User: The target is a pentapeptide repeat protein from Robinsoniella.

Target sequence: MQTYEEQLFETLNLESQLIENAHFIECTFSHCNFFEMKIKNCVFDRCTFRSCTCAGTDFKYTDLKNNDFHHCSLVGISWDELKTKNGITLPFTAFENCVLKYNYFVKLKLNQFSFQGNVMEECYFEDCRLEKTNFQGCQLKNTKFTKNNLAFSDFRDARDYMIDVQTNKVKNARFSYPEAVNLLTGLGIILD

Starting nanobody, numbered sequentially: QVQLVESGGGSVQAGGSLRLSCAASGQTSSLVFFGWFRQAPGKEREGVAALLLLTGATYYADSVKGRFTVSLDNAKNTVYLQMNSLKPEDTALYYCAATRLASSLPLDPSLYDYWGQGTQVTVSA

The predicted pose of the binder on its target:
Amino acid sequence: MQTYEEQLFETLNLESQLIENAHFIECTFSHCNFFEMKIKNCVFDRCTFRSCTCAGTDFKYTDLKNNDFHHCSLVGISWDELKTKNGITLPFTAFENCVLKYNYFVKLKLNQFSFQGNVMEECYFEDCRLEKTNFQGCQLKNTKFTKNNLAFSDFRDARDYMIDVQTNKVKNARFSYPEAVNLLTGLGIILD
Amino acid sequence: QVQLVESGGGSVQAGGSLRLSCAASGQTSSLVFFGWFRQAPGKEREGVAALLLLTGATYYADSVKGRFTVSLDNAKNTVYLQMNSLKPEDTALYYCAATRLASSLPLDPSLYDYWGQGTQVTVSA
């Protein structure tokens, strides 16, 4: 197991390469390309990813803990599969100015977490605790919310969300007019 | 503090092969690249080959592609340069180098902080 601590990895093109048996602690990855990488038996702990691209990356036996993502393109990530077995520590602590596509958030505790301002297209939130979670200003095109607790969450200025109010708890959640009309789509009513 | 010691240089006729070795010691656990460089008389030092420790990826100068191979033995902390189909223009003092810095230009000598003493390779016609 190779350990890297407080190290900067800048402008690396890692496309289609393999990293295995590595532990990254408080490292920074800046302008790195993770496209179609294989990452096996690794740990990323409190790392910062800035201006990175991750798509088609195959994770095996790999844990992420408390990582920050800034200006990243993140495609096809199942976040529940990347957290530690304990289930307490999240893989991430922030997404800032990111584009997330086909990301899956399943059975995660995200109370008070902020997704503010991110582009989140084709993502999926299922059975998550999202009380007081901030989605302000998000682009949520084709992102689905199923069986979540969204009480007191904030969707002001968010666009294109699809939230089935019959399967999600939305008590005291905040929405902006006119987008809030989207909440009526699952009720089987006719709007003329 | 990283120390690099090259070995394996010598004289060979054109078309022959040599294998250079570079033993690394000291605080090697955070190194990012190993590189091989060469300097012929009257010329500037130029990159020959590099190895990214993170993934094992290798990089070569166009003049040596297909003839030279860089490899690493992690257990011995030793990097190798296998040089096949040698030409007189490969004659130079060869240096092993290492760096803790990442870059998209791994064959640029300015990236490297740690250098070996060099080993002479002479290829006769």
């Amino acid at each position: 197991m190779q350990t890297y601590e407080e190290q900067l990895f800048e402008t690396l093109n890692l496309e289609s390469q393999l990293i295995e048996n590595a532990h990254f602690i408080e490292c920074t990855f800046s302008h790195c390309n993770f496209f179609e990488m294989k990452i096996k038996n690794c740990v990323f702990d409190r790392c910062t990813f800035r201006s990175c691209t991750c798509a088609g990356t195959d994770f095996k036996y790999t844990d992420l803990k408390n990582n920050d993502f800034h200006h990243c393109s993140l495609v096809g990530i199942s976040w529940d599969e990347l957290k530690t077995k304990n289930g307490i520590t999240l893989p991430f602590t922030a997404f800032e100015n990111c584009v997330l596509k086909y990301n899956y958030f399943v059975k995660l505790k995200l109370n008070q977490f902020s997704f503010q301002g991110n582009v989140m297209e084709e993502c999926y939130f299922e059975d998550c605790r999202l009380e007081k979670t901030n989605f302000q200003g998000c682009q949520l095109k084709n992102t689905k919310f199923t069986k979540n607790n969204l009480a007191f969450s904030d969707f002001r200025d968010a666009r294109d969300y699809m939230i089935d109010v019959q399967t999600n708890k939305v008590k005291n959640a905040r929405f902006s007019y006119p987008e809030a009309v989207n909440l009526l789509t699952g009720l089987g009513i006719i709007l003329d | 503090q990283v120390q690099l010691v090259e070995s394996g240089g010598g004289s060979v006729q054109a078309g022959g092969s040599l294998r250079l070795s570079c033993a690394a010691s000291g605080q090697t656990s955070s190194l990012v690249f190993f590189g091989w460089f060469r300097q012929a008389p009257g010329k500037e030092r130029e990159g020959v080959a590099a190895l990214l420790l993170l993934t094992g990826a290798t990089y070569y100068a166009d003049s040596v592609k297909g003839r030279f191979t860089v490899s690493l033995d992690n257990a011995k902390n030793t990097v190798y340069l296998q040089m096949n189909s040698l030409k007189p223009e490969d004659t130079a003092l060869y240096y092993c180098a290492a760096t803790r810095l990442a870059s998209s230009l791994p064959l640029d000598p300015s990236l490297y902080d740690y250098w070996g003493q060099g080993t002479q390779v002479t290829v006769s016609a």

Advisor: All structures and binding effects discussed here are computed, and none are measured.

User: What does L53->I + L54->N + S104->W do to the nanobody?

Advisor: It brings a large predicted loss, so the starting sequence remains the working design. Binder L54 originally rests against target Y4, F9, L14, I19 and F24, while L53 and S104 only graze the target. The variant has no reliable pose. Polar asparagine probably suits that hydrophobic patch poorly, though the edits are not separated.

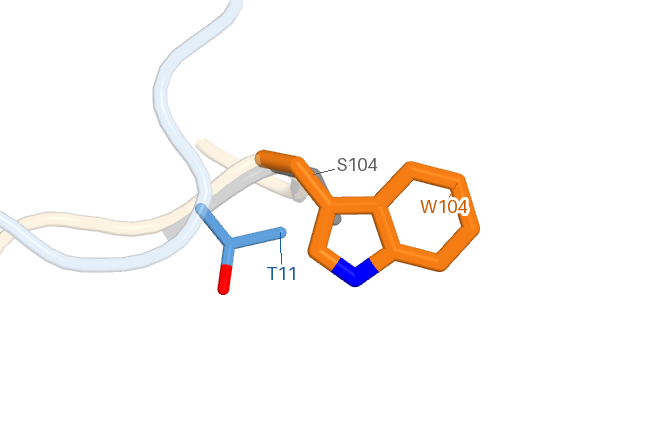
S104->W beside target T11, with the old side chain gray, the new one orange and target residues blue. Here and below, any dashes link polar atoms that lie close in one sampled model; the discussion ignores those that don't recur across predictions.

User: What about L54->F + L101->N + D108->S?

Advisor: This variant is expected to be a stronger binder and becomes the working design. F54 keeps the leucine's partners and also reaches target L12. Binder L31 gains a backbone hydrogen bond to target Y4, and binder V32 meets target F9. Positions 101 and 108 make no lasting contact before or after. The larger ring plausibly fills the patch better, but no edit can take sole credit.

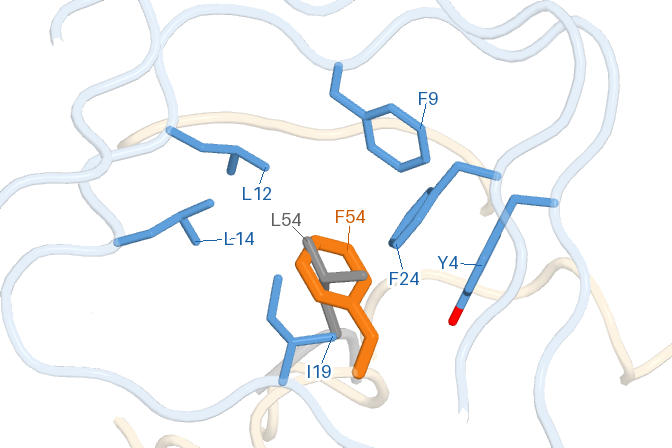
L54->F among target Y4, F9, L12, L14, I19 and F24.

User: How does S103->Y fare?

Advisor: It is predicted to be tolerated, with essentially no change, and is not kept. The serine brushes target E10, T11 and L12, whereas tyrosine leans on E10. Binder V32 also gains contact with target Y4, and binder N101 hydrogen-bonds to the backbone of target L8. Extra contacts evidently need not improve the prediction.

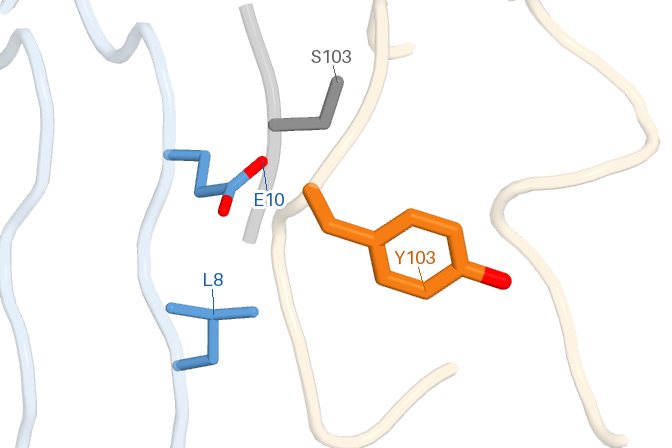
S103->Y with target L8 and E10.

User: And S104->P?

Advisor: This is a large predicted gain, and P104 joins the working design. Both serine and proline lie against target T11. Elsewhere, binder S29 gains a backbone-to-backbone hydrogen bond with target T3, while binder F33 loses target L12. Proline restricts backbone rotation, so it may hold the CDR3 loop in a favorable shape.

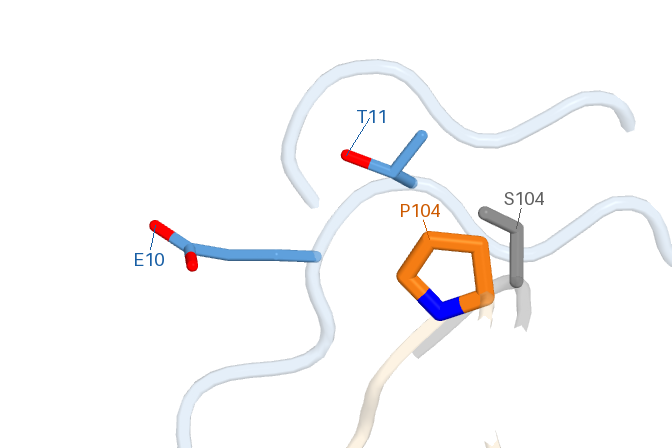
S104->P beside target E10 and T11.

User: What happens with V32->G + F54->L + L105->R?

Advisor: The variant comes out far behind in the prediction and is dropped. Binder V32 lightly touches target Y4, Q7 and F9, F54 covers the hydrophobic patch, and L105 has no steady partner. No dependable pose emerges afterward. Shrinking both 32 and 54 may leave the surface around target Y4 and F9 underfilled.

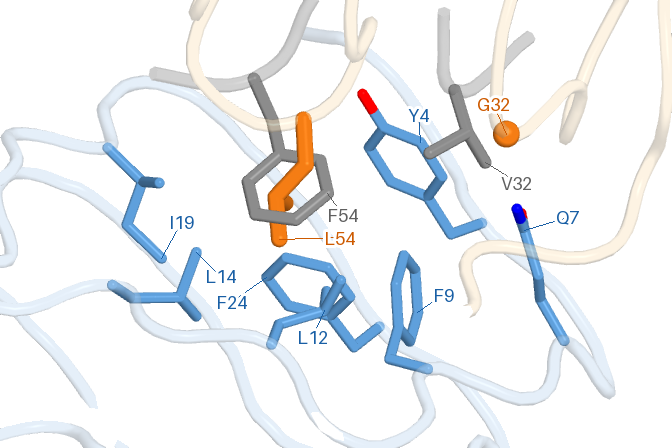
F54->L and V32->G with target Y4, Q7, F9, L12, L14, I19 and F24.

User: What about L31->Q + T55->I + A102->F?

Advisor: Together they are expected to reduce affinity sharply, and none is kept. In the working design, L31 bonds to target Y4 through its backbone, T55 hydrogen-bonds to target Q17, and A102 nestles against target F9 and L12. The variant cannot be placed confidently. Isoleucine lacks threonine's hydroxyl and phenylalanine may crowd the alanine's site, so either could contribute.

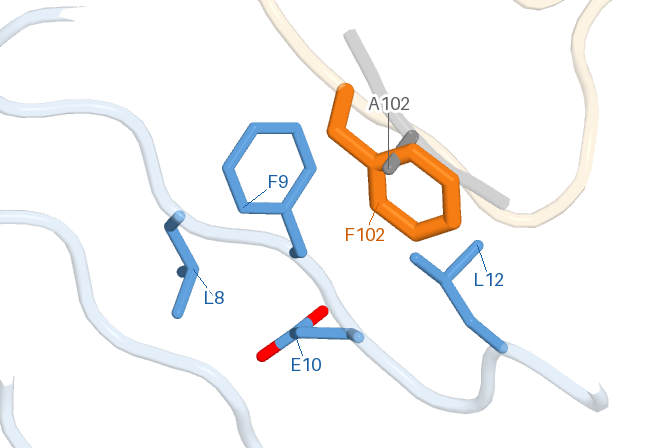
A102->F near target L8, F9, E10 and L12.

User: How does S29->N + R100->N + P104->N compare?

Advisor: It is expected to be a much weaker binder and is set aside. N29 loses the serine's backbone bond with target T3 and only skims that region. Position 100 retains its backbone bond to target Q7, and N104 even adds one to target T11. Losing the T3 pairing or proline's rigidity may outweigh that addition.

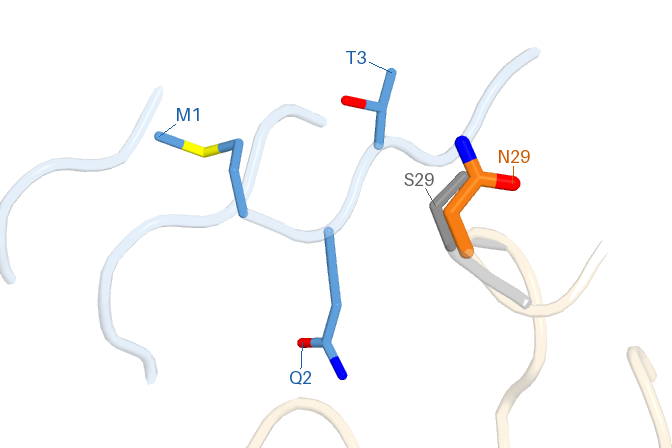
S29->N beside target M1, Q2 and T3.

User: What does L31->W do?

Advisor: It comes out behind in the prediction, so leucine stays. Both residues make the same backbone hydrogen bond to target Y4, and the bulky indole finds no new partner. The contacts do not explain the loss.

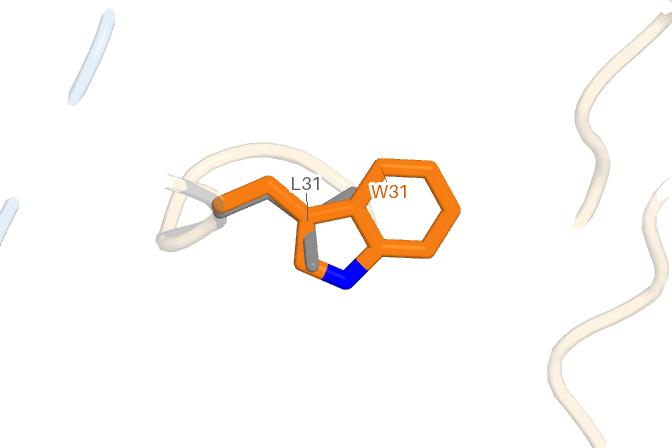
L31->W, with no target residue close enough to be drawn.

User: And V32->L?

Advisor: This edit is predicted to be very damaging, and valine stays. Leucine presses on target F9, where valine only grazes Y4, Q7 and F9. However, binder S29 and L31 lose their backbone bonds to target T3 and Y4, and binder T55 leaves target L18. The longer side chain seems to gain local contact by pushing CDR1 out of position.

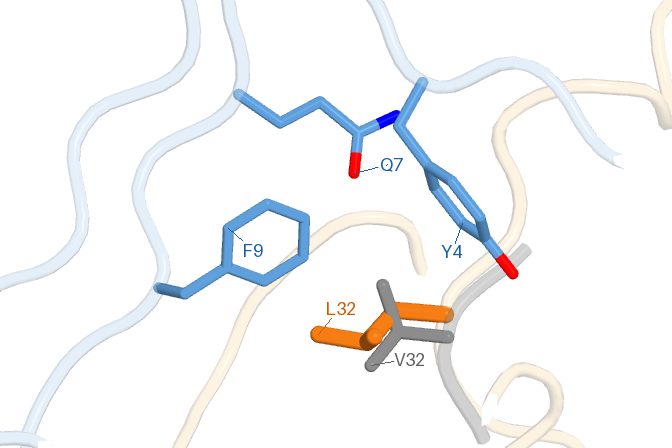
V32->L with target Y4, Q7 and F9.

User: What about F34->L?

Advisor: The prediction is about level, so the working design is unchanged. Neither side chain has steady contact with the target. Binder S29 and L31 gain backbone hydrogen bonds to target Q2, suggesting a small loop adjustment without a net benefit.

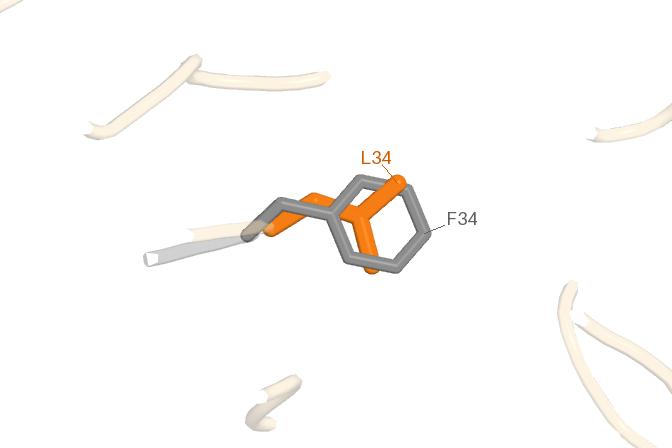
F34->L, with no target residue within drawing range.

User: How does S29->N + S30->P + A102->P fare?

Advisor: It gives a large predicted loss and is discarded. Binder S29 and S30 normally make backbone bonds to target T3 and Q7, and A102 sits against target F9 and L12. The variant's pose is uncertain. Proline has no backbone NH to donate and restricts loop shape, which could disturb either site.

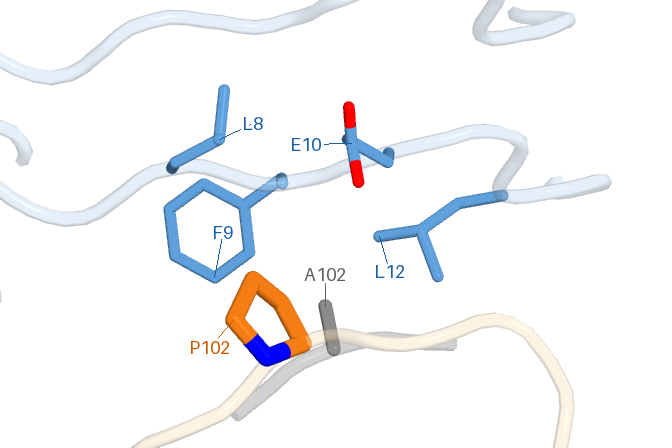
A102->P near target L8, F9, E10 and L12.

User: What does P104->I do?

Advisor: It falls far behind in the prediction, so proline remains. Isoleucine still contacts target T11, while binder T55 shifts from target L18 to I19. Since serine, asparagine and isoleucine all reach T11 too, proline's advantage probably lies in backbone geometry.

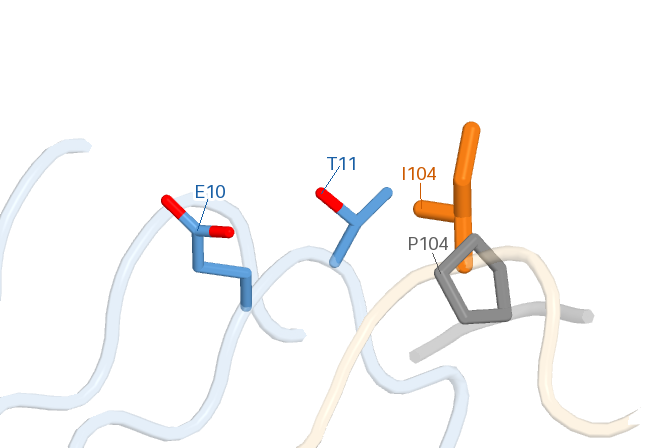
P104->I beside target E10 and T11.

User: And F54->Y + T55->K + R100->K?

Advisor: These edits are expected to reduce affinity greatly and are not carried forward. No trustworthy pose remains to show the fate of F54's hydrophobic contacts, T55's bond to target Q17 or R100's backbone bond to target Q7. Tyrosine could bury a hydroxyl among nonpolar groups, and lysine may fit poorly against target Q17 and L18, but the cause is unresolved.

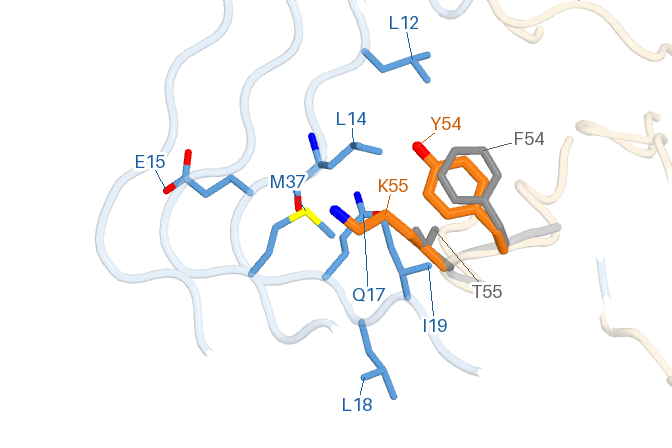
F54->Y and T55->K with target L12, L14, E15, Q17, L18, I19 and M37.

User: What about A57->P?

Advisor: The variant is expected to be a far weaker binder, and alanine stays. A57 only brushes target Q17, yet with proline there is no convincing pose. Proline may distort the CDR2 backbone that presents F54 and T55.

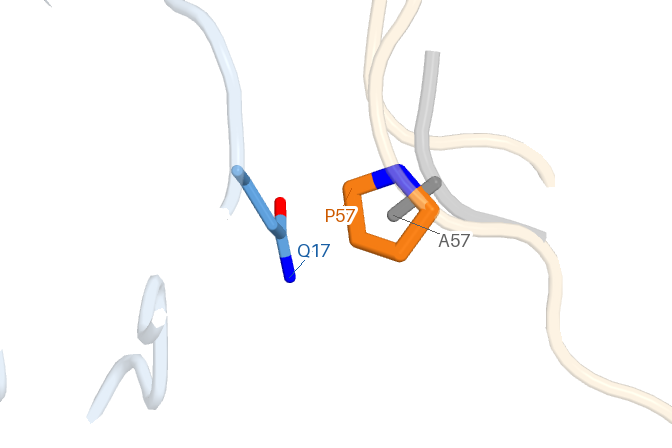
A57->P beside target Q17.

User: How does S29->Q + S30->T + A102->V compare?

Advisor: The predicted loss is large, so the working design stands. The edits replace the serines that bond to target T3 and Q7 and the alanine against target F9 and L12, leaving the binding pose undetermined. Every replacement is bigger, so crowding at these close approaches is plausible.

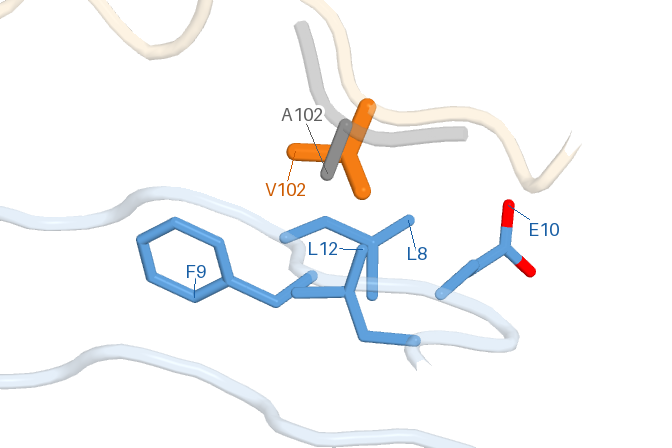
A102->V near target L8, F9, E10 and L12.

User: What happens with L31->T + A102->L + S103->V?

Advisor: The combination is predicted to be strongly damaging and is dropped. Beforehand, L31 bonds to target Y4, A102 touches target F9 and L12, and S103 skims target E10 and L12. Afterward, the model finds no reliable placement. Every variant enlarging A102 has fared badly, suggesting limited room, although each carries other edits.

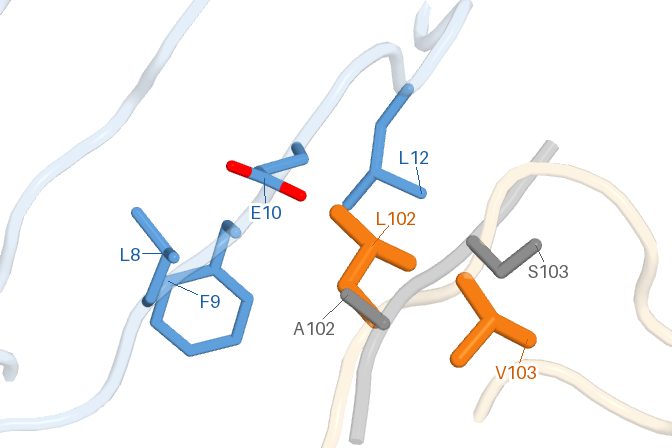
A102->L and S103->V with target L8, F9, E10 and L12.

User: And F34->M + F54->L + N101->D?

Advisor: This variant ends up far behind in the prediction and is not adopted. Of the original residues, only F54 steadily contacts the target, and the variant has no secure pose. Removing the ring may loosen the patch, and aspartate adds negative charge to a loop near target E10. Leucine does sit in the patch in the starting design, so it may not be the whole explanation.

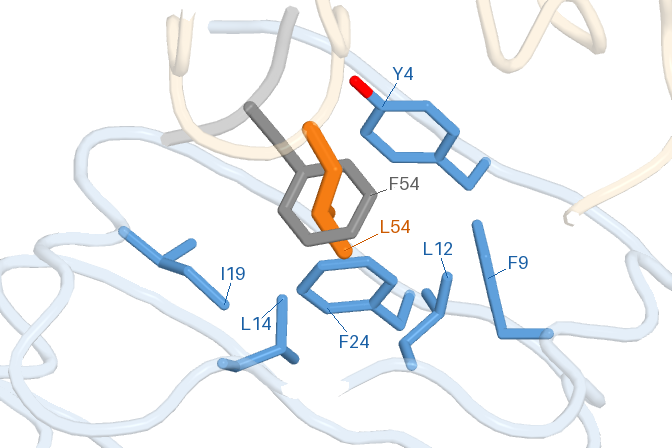
F54->L among target Y4, F9, L12, L14, I19 and F24.

User: What does F34->L + S103->K + P109->L do?

Advisor: It is expected to enhance affinity and becomes the working design. K103 lies against target E10, which serine only skims. Binder A102 gains a backbone-to-backbone bond with E10 while losing target L12. Positions 34 and 109 have no steady contact either way. Lysine's positive charge may complement the glutamate, but although F34->L alone is predicted to be neutral, the edits at 103 and 109 are not separated.

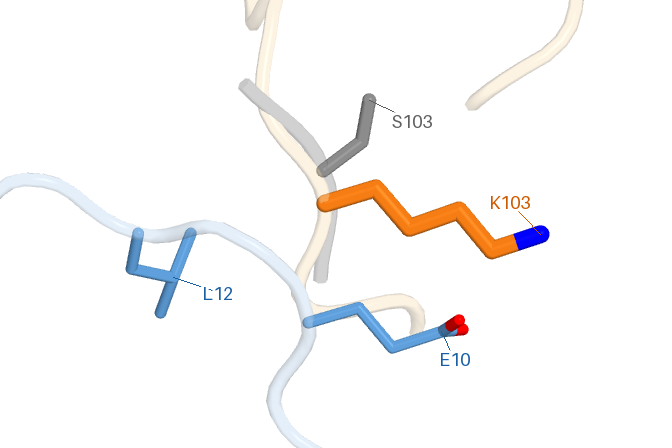
S103->K with target E10 and L12.

User: Which design is best overall?

Advisor: The best carries F34->L + L54->F + L101->N + S103->K + S104->P + D108->S + P109->L. It comes out far ahead of the start in the prediction, with a confidently modelled interface.

Final sequence: QVQLVESGGGSVQAGGSLRLSCAASGQTSSLVFLGWFRQAPGKEREGVAALLLFTGATYYADSVKGRFTVSLDNAKNTVYLQMNSLKPEDTALYYCAATRNAKPLPLSLSLYDYWGQGTQVTVSA

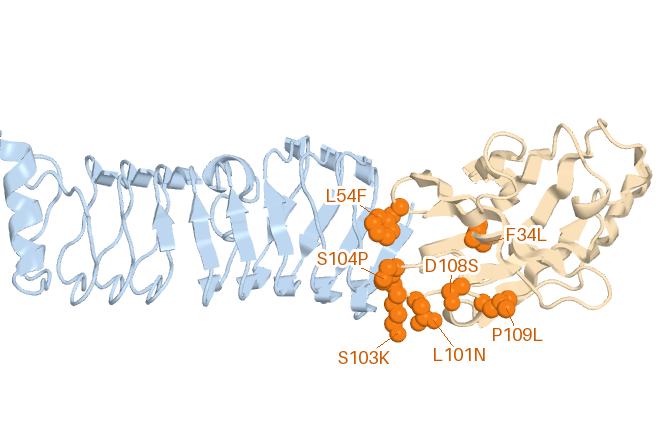
The final complex, with the target pale blue, the binder pale orange and side chains that differ from the start as orange spheres.

User: What does this target want from a binder?

Advisor: The predictions favor a hydrophobic anchor surrounded by backbone hydrogen bonds. In CDR2, that means phenylalanine at 54 against target Y4, F9, L14, I19 and F24, with a small polar threonine at 55 meeting target Q17 and L18.

In CDR1, the backbone of S29, S30 and L31 bonds to target Q2, T3, Y4 and Q7, and a compact valine at 32 rests on Y4. In CDR3, the backbone of R100 holds target Q7, and a small alanine at 102 fits against target F9 while pairing with the backbone of E10. The favored design also places lysine at 103 beside target E10 and proline at 104 on target T11, where the predicted benefit is clearest.

Single edits argue against tryptophan at 31, leucine at 32, proline at 57 and isoleucine at 104. Less certainly, because the edits come in combinations, the predictions disfavor larger residues at 29, 30 and 102, smaller or more polar ones at 54, and replacing T55.